The target is a putative pterin-4-alpha-carbinolamine dehydratase.

Target sequence: MVTLAQEPCGRGQLAAALSETEIGALLDQVPAWRREGGRLVRDFAFADYHHTMAFVNAVAGVAHGCDHHPVLVVRYGSCRVEYTTHDCAGLSRKDFICAARVDELHPGCE

Starting minibinder sequence: PPPFALRPPEGEDFEIVIRWDPADDEVYVEVTNPEVTLDPPAMEFYRVISEEERDGRRYFRLRRVQ

Co-folded model of the target and the binder:
Amino acid sequence: MVTLAQEPCGRGQLAAALSETEIGALLDQVPAWRREGGRLVRDFAFADYHHTMAFVNAVAGVAHGCDHHPVLVVRYGSCRVEYTTHDCAGLSRKDFICAARVDELHPGCE
Amino acid sequence: PPPFALRPPEGEDFEIVIRWDPADDEVYVEVTNPEVTLDPPAMEFYRVISEEERDGRRYFRLRRVQ
């Protein structure tokens, strides 16, 4: 079985605009994320700046591997991750795959 | 080593915004505290193209490298 995070995601792939129905189904698979202003958004909290930056750099690695990069808003103990696909002026499956991969960097429980 | 080495500013009142521009293969880093510095630990991913300070914020432009 292939999870959303395990789906192949590379340069030039999966960037087509999603229907509202498709977005709804994908949001159910990343329930910690929310839709905001045409973006897919999650806020992550950390004990201090050191842990925050370790997360930021891990996300950069995910973005590189998927060739799809979020906007990161970084504060001392938090990081907001925002995904969108400019090519389609909205959300694509790539946004959700990347969000699922980012979630694996911050497992709440196994 | 991590791709971004951002030295912590004094205090906790700051914001760092990192944006990628896929059309230009560039990364923009915007910082509300100009004492924050960007020091990419390896040049396998990014090279600093420019930096400027404007309106109390510092801006870095990075380019993805092969």

Every structure and binding effect described here is a computational prediction, not a measurement.

Changing the binder's F to I at position 45 is predicted to help binding. Neither side chain makes steady contact with the target from this loop, so the contacts don't explain the gain. This mutant becomes the template, the design on which the next substitution is made.

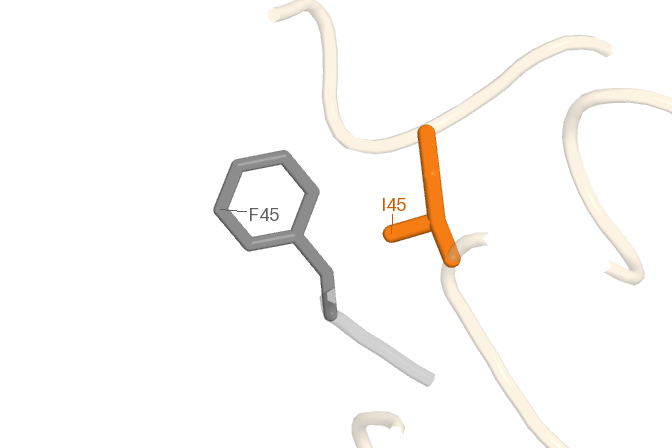
F to I at position 45, with the old binder laid onto the new pose, the old side chain gray and the new one orange; target residues, blue in close-ups, are too distant to appear. Only one of the repeated predictions is pictured each time, with dashes for its possible hydrogen bonds; a bond that most other predictions lack is treated as absent in the text.

With L to F at position 6 in place, predicted binding rises. Both residues pack against the target's M53 and make a backbone hydrogen bond to its Y49. The larger aromatic ring may simply fit the greasy methionine side chain better. F6 joins I45 in the template.

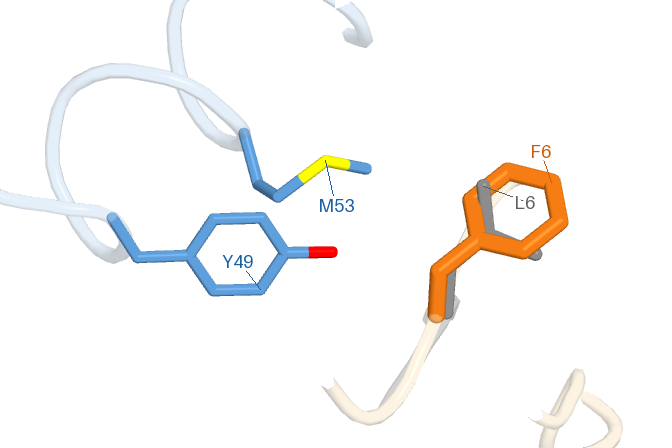
L to F at position 6, with the target's Y49 and M53.

Introduce I to D at position 16 and what you get is a steep decline in predicted binding. I16 sits in the binder's first strand, which pairs here with the backbone of the target's V74. With aspartate, the binder can't be placed on the target with confidence. A charged residue that forms strands poorly probably undermines the pairing, and I16 stays.

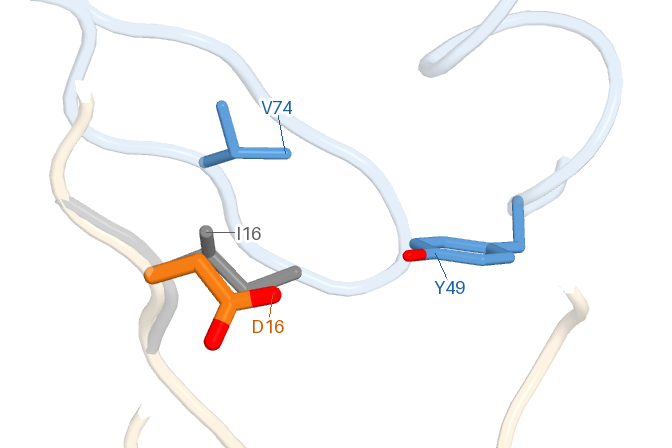
I to D at position 16, with the target's Y49 and V74.

F to V at position 14 yields a binder expected to grip the target less firmly than the template does. From the loop before the first strand, F14 rests against the target's Y49, R75 and Y76. Valine only grazes the target's V74, R75 and Y76, and seems too small to replace the ring.

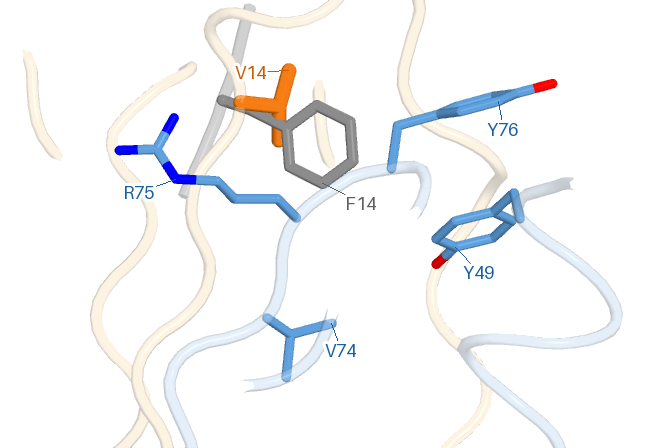
F to V at position 14, with the target's Y49, V74, R75 and Y76.

After E to L at position 12, the computed affinity is about the same. In the current template this loop glutamate has no lasting contact, while leucine settles against the target's Y76. The added hydrophobic contact brings no clear benefit, so the template keeps E12.

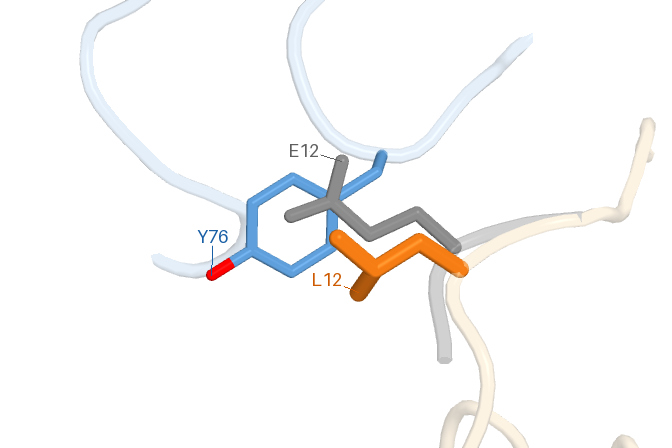
E to L at position 12, with the target's Y76.

The mutant with E to R at position 44 is a stronger predicted binder than the template. Neither residue holds a contact with the target from this loop, but the interface shifts elsewhere. The binder's P3 and P9 pick up the target's A60 and Y49, respectively. Meanwhile, the target's Y49 loses its hydrogen bond with F6 and its packing with P8, and its V73 loses the binder's V17. The gain could reflect these shifts or the reversed charge. R44 is carried forward.

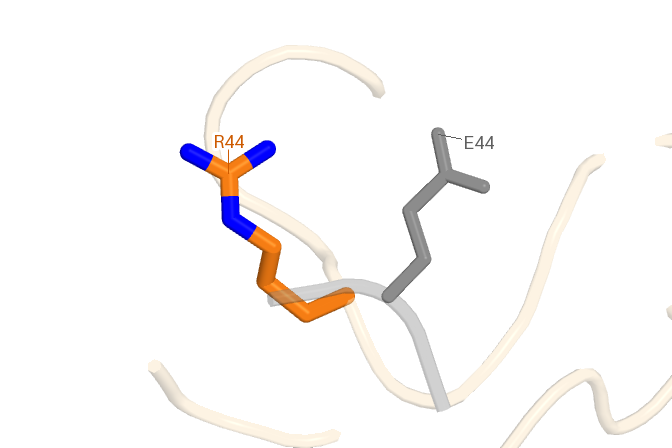
E to R at position 44, with no target residue near enough to draw.

Changing P to Y at position 2 hurts modelled binding. Either residue lies against N57 on a target helix, while the contact with the target's Y49 passes from the binder's P9 back to P8. Proline's rigidity may help hold this opening loop in shape, and it stays.

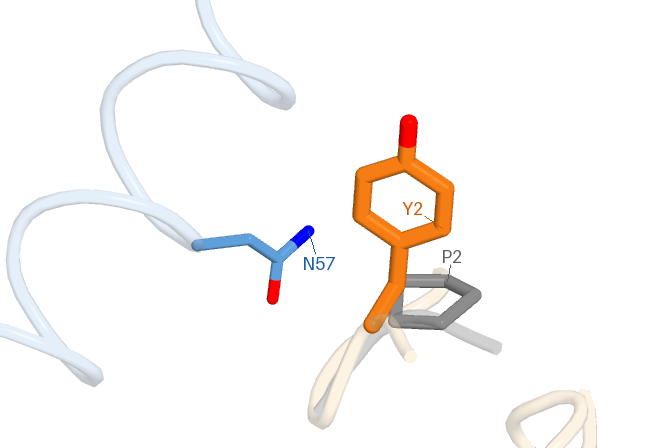
P to Y at position 2, with the target's N57.

With F to V at position 14 in place, now on the template carrying R44, predicted binding falls. Of the ring's three target partners, valine keeps Y76 and gives up Y49 and R75. Seeing this on two templates strengthens the case that the position needs a broad side chain.

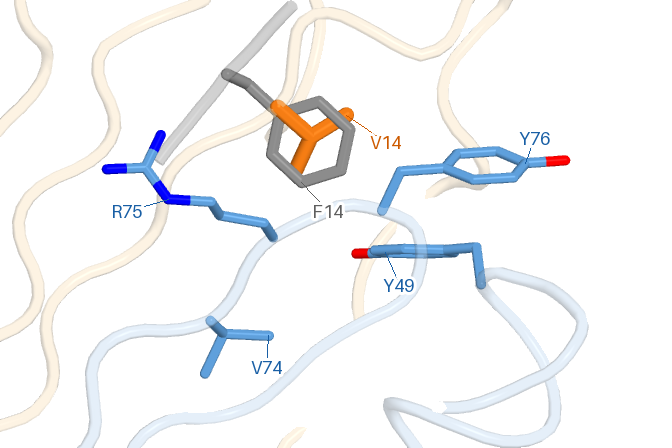
F to V at position 14, beside the target's Y49, V74, R75 and Y76.

Introduce R to K at position 64 and you get a decline in computed binding. From the binder's fourth strand, arginine both hydrogen-bonds to the target's H64 and packs against it. Lysine keeps the charge and the bond but loses the packing, which suggests that arginine's flat guanidinium group suits the histidine ring.

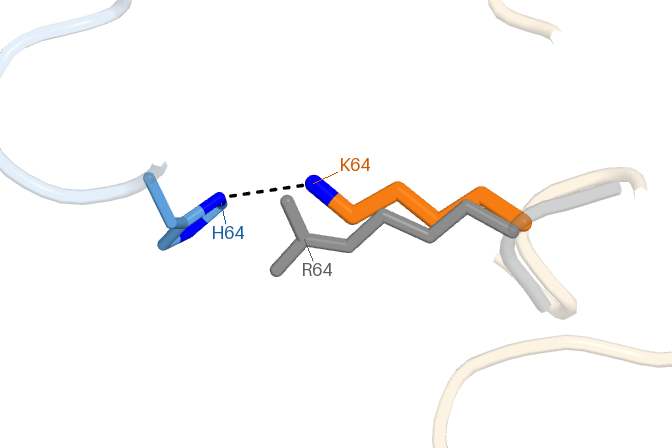
R to K at position 64, with the target's H64.

V to D at position 17 yields a binder predicted to hold the target far less firmly. Valine only brushes the target's V71 and L72, and aspartate is just as lightly in touch with its L72 and V73. The likelier cost is a poor strand former in the middle of the binder's pairing strand, though contacts in the opening loop also shift.

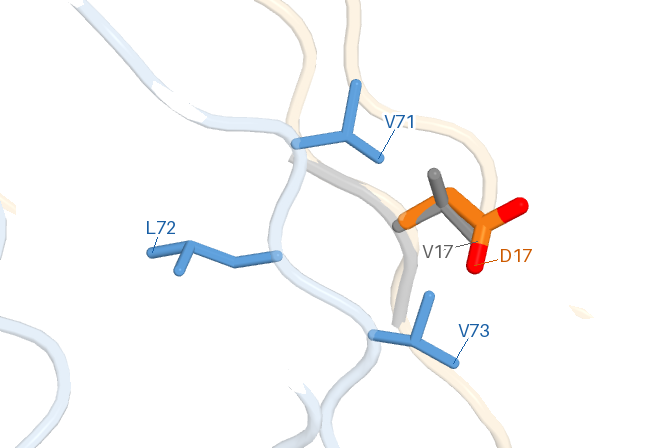
V to D at position 17, with the target's V71, L72 and V73.

After E to F at position 15, the modelled affinity is much lower. E15, just before the first strand, lies against the target's V73 and R75 and forms a salt bridge with that arginine. Phenylalanine keeps both packing contacts but leaves R75 without this polar partner, a plausible reason for the drop.

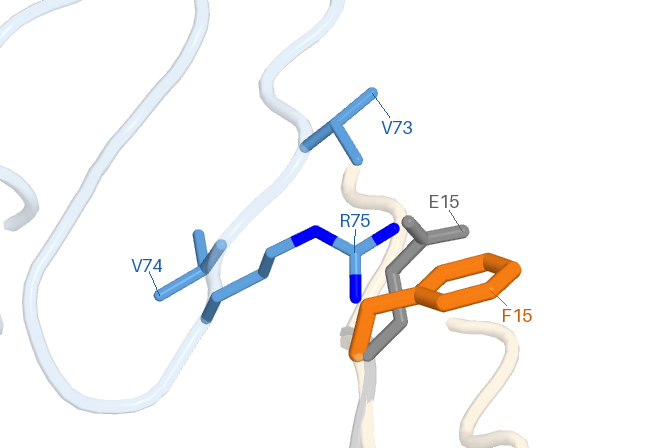
E to F at position 15, with the target's V73, V74 and R75.

The mutant with R to T at position 7 is a weaker predicted binder than the template. R7 has no steady target contact, and threonine just skims the target's Y49. Nearby, the binder's P3, P9 and E12 lose contacts while F6 and P8 regain theirs with Y49, so the substitution may act through the shape of the loop.

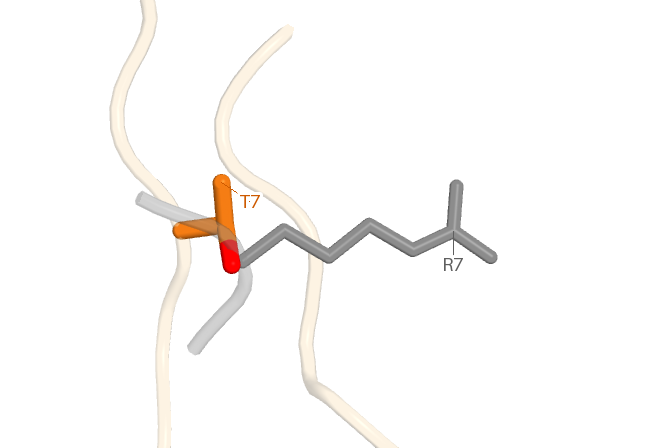
R to T at position 7, with no target residue near enough to draw.

Changing Y to P at position 28 badly hurts predicted binding. Neither residue engages the target from this spot in the binder's second strand. Proline lacks a backbone NH and fits poorly within a sheet, so it probably disturbs the fold that supports the interface.

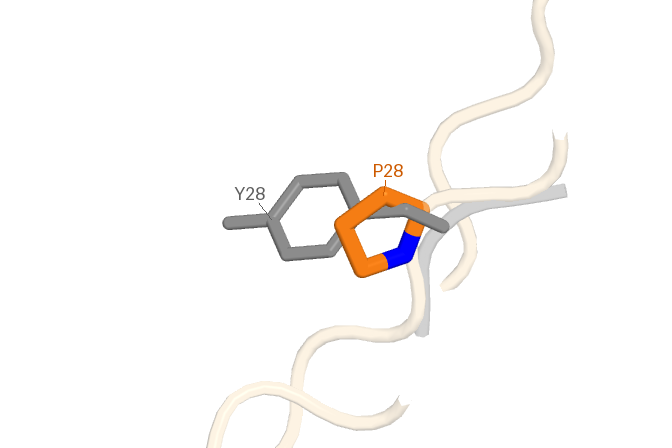
Y to P at position 28, with no target residue close enough to show.

With F to Q at position 4 in place, computed binding falls sharply. In the opening loop, F4 makes a backbone hydrogen bond to the target's N57. Glutamine loses it and lies against the target's Y49 and M53 instead, and packing against its A60 and H64 goes too. The aromatic side chain may be what seats the loop along the helix.

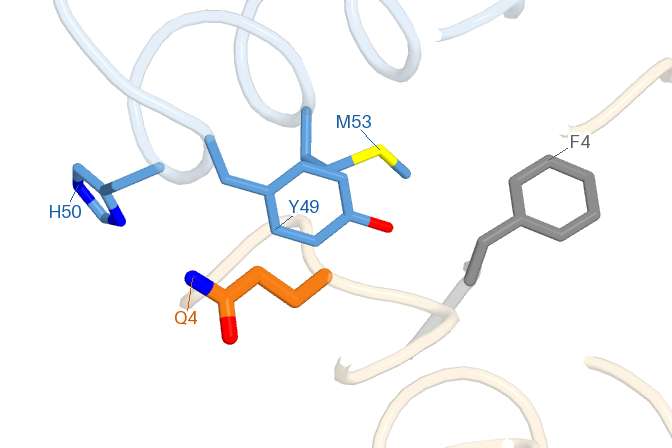
F to Q at position 4, with the old binder laid onto the new pose and the target's Y49, H50 and M53.

Introduce F to Y at position 6 and the result is a large decline in predicted binding. Tyrosine keeps the contact with the target's M53 and adds packing and a backbone hydrogen bond to its Y49, so the contacts alone don't explain the loss. Perhaps the extra hydroxyl is costly to bury where nonpolar leucine and phenylalanine can sit.

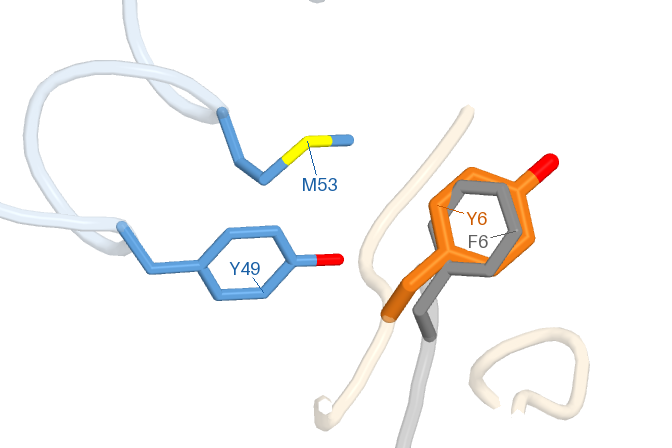
F to Y at position 6, with the target's Y49 and M53.

P to L at position 9 yields a binder with a looser predicted grip than the template. Proline rests against the target's Y49, whereas leucine finds no steady partner. Proline rings often stack well on aromatic ones, and this one may also steady the loop.

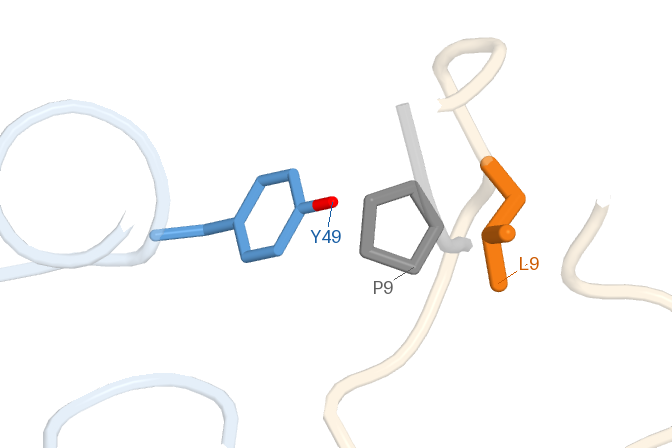
P to L at position 9, with the target's Y49.

After E to Q at position 15, the expected affinity is essentially unchanged. Glutamine still packs against the target's V73 and trades the salt bridge to its R75 for a hydrogen bond. Set beside the phenylalanine mutant, this suggests that a polar partner matters more than a full charge. The template keeps E15.

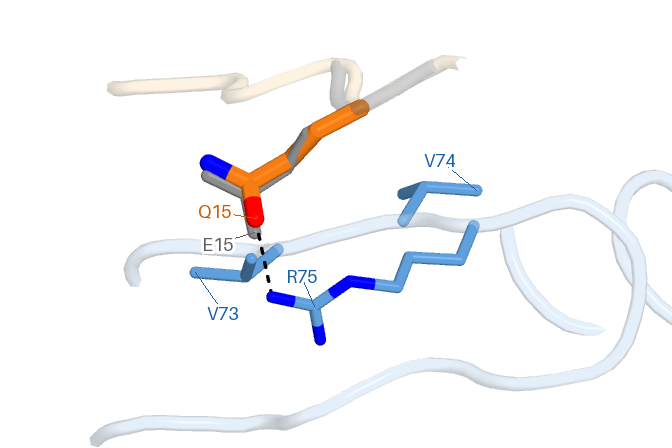
E to Q at position 15, with the target's V73, V74 and R75.

The mutant with I to M at position 16 is modelled as a weaker binder than the template. The backbone hydrogen bond with the target's V74 survives. Flexible methionine may support the strand less well than isoleucine, whose branch next to the backbone favors an extended shape.

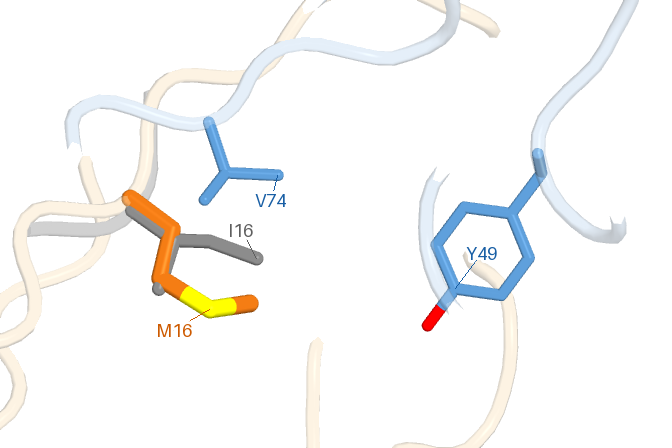
I to M at position 16, with the target's Y49 and V74.

Changing I to F at position 16 greatly hurts predicted binding. Phenylalanine keeps the backbone bond to the target's V74 and even adds packing against it, but the ring may crowd the site. With aspartate and methionine also faring worse, shape seems to matter here as well as hydrophobicity.

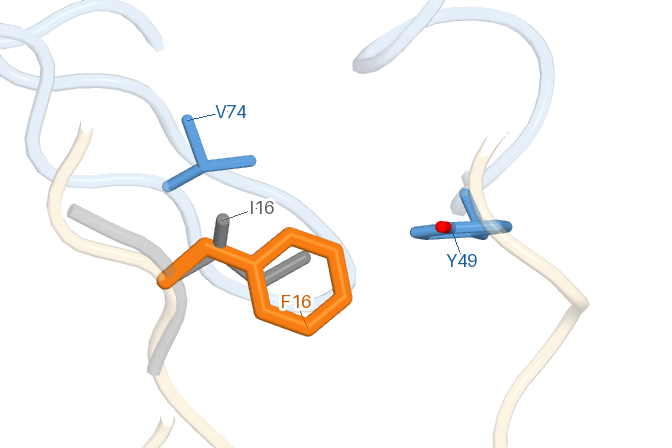
I to F at position 16, with the target's Y49 and V74.

The best design of the series combines L to F at position 6, E to R at position 44 and F to I at position 45. It is predicted to bind far better than the start, through a confidently modelled interface.

Final sequence: PPPFAFRPPEGEDFEIVIRWDPADDEVYVEVTNPEVTLDPPAMRIYRVISEEERDGRRYFRLRRVQ

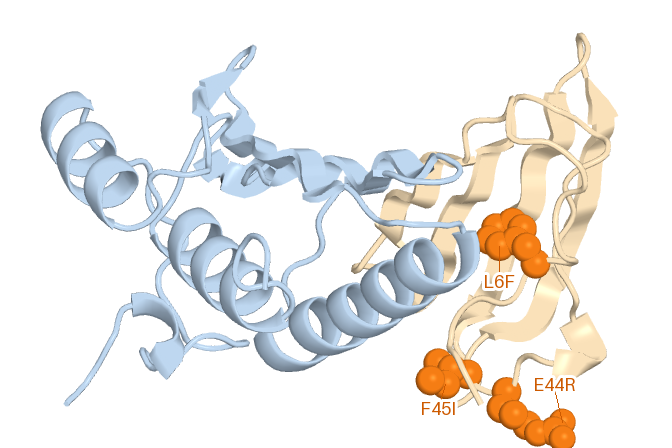
The final complex, with the target pale blue, the binder pale orange and the side chains that differ from the start as orange spheres.

Against this target, the predictions favor a binder strand whose I16 and I18 pair with the backbone of the target's V74 and L72, with branched hydrophobic side chains at positions 16 and 17. The binder's R19 and W20 extend that interface, though they, like I18, are never varied. Just before the strand, the predictions favor a broad ring at position 14 and glutamate or glutamine at 15 to meet the target's R75.

Along the target's helical surface, they favor phenylalanine at binder positions 4 and 6, proline at 2 and 9, and arginine at 64. Away from steady contact, they prefer the binder's R7, R44 and I45, for less certain reasons. They weigh most heavily against aspartate in the pairing strand, phenylalanine at 15 or 16, proline in the second strand, and added polar groups at 4 or 6.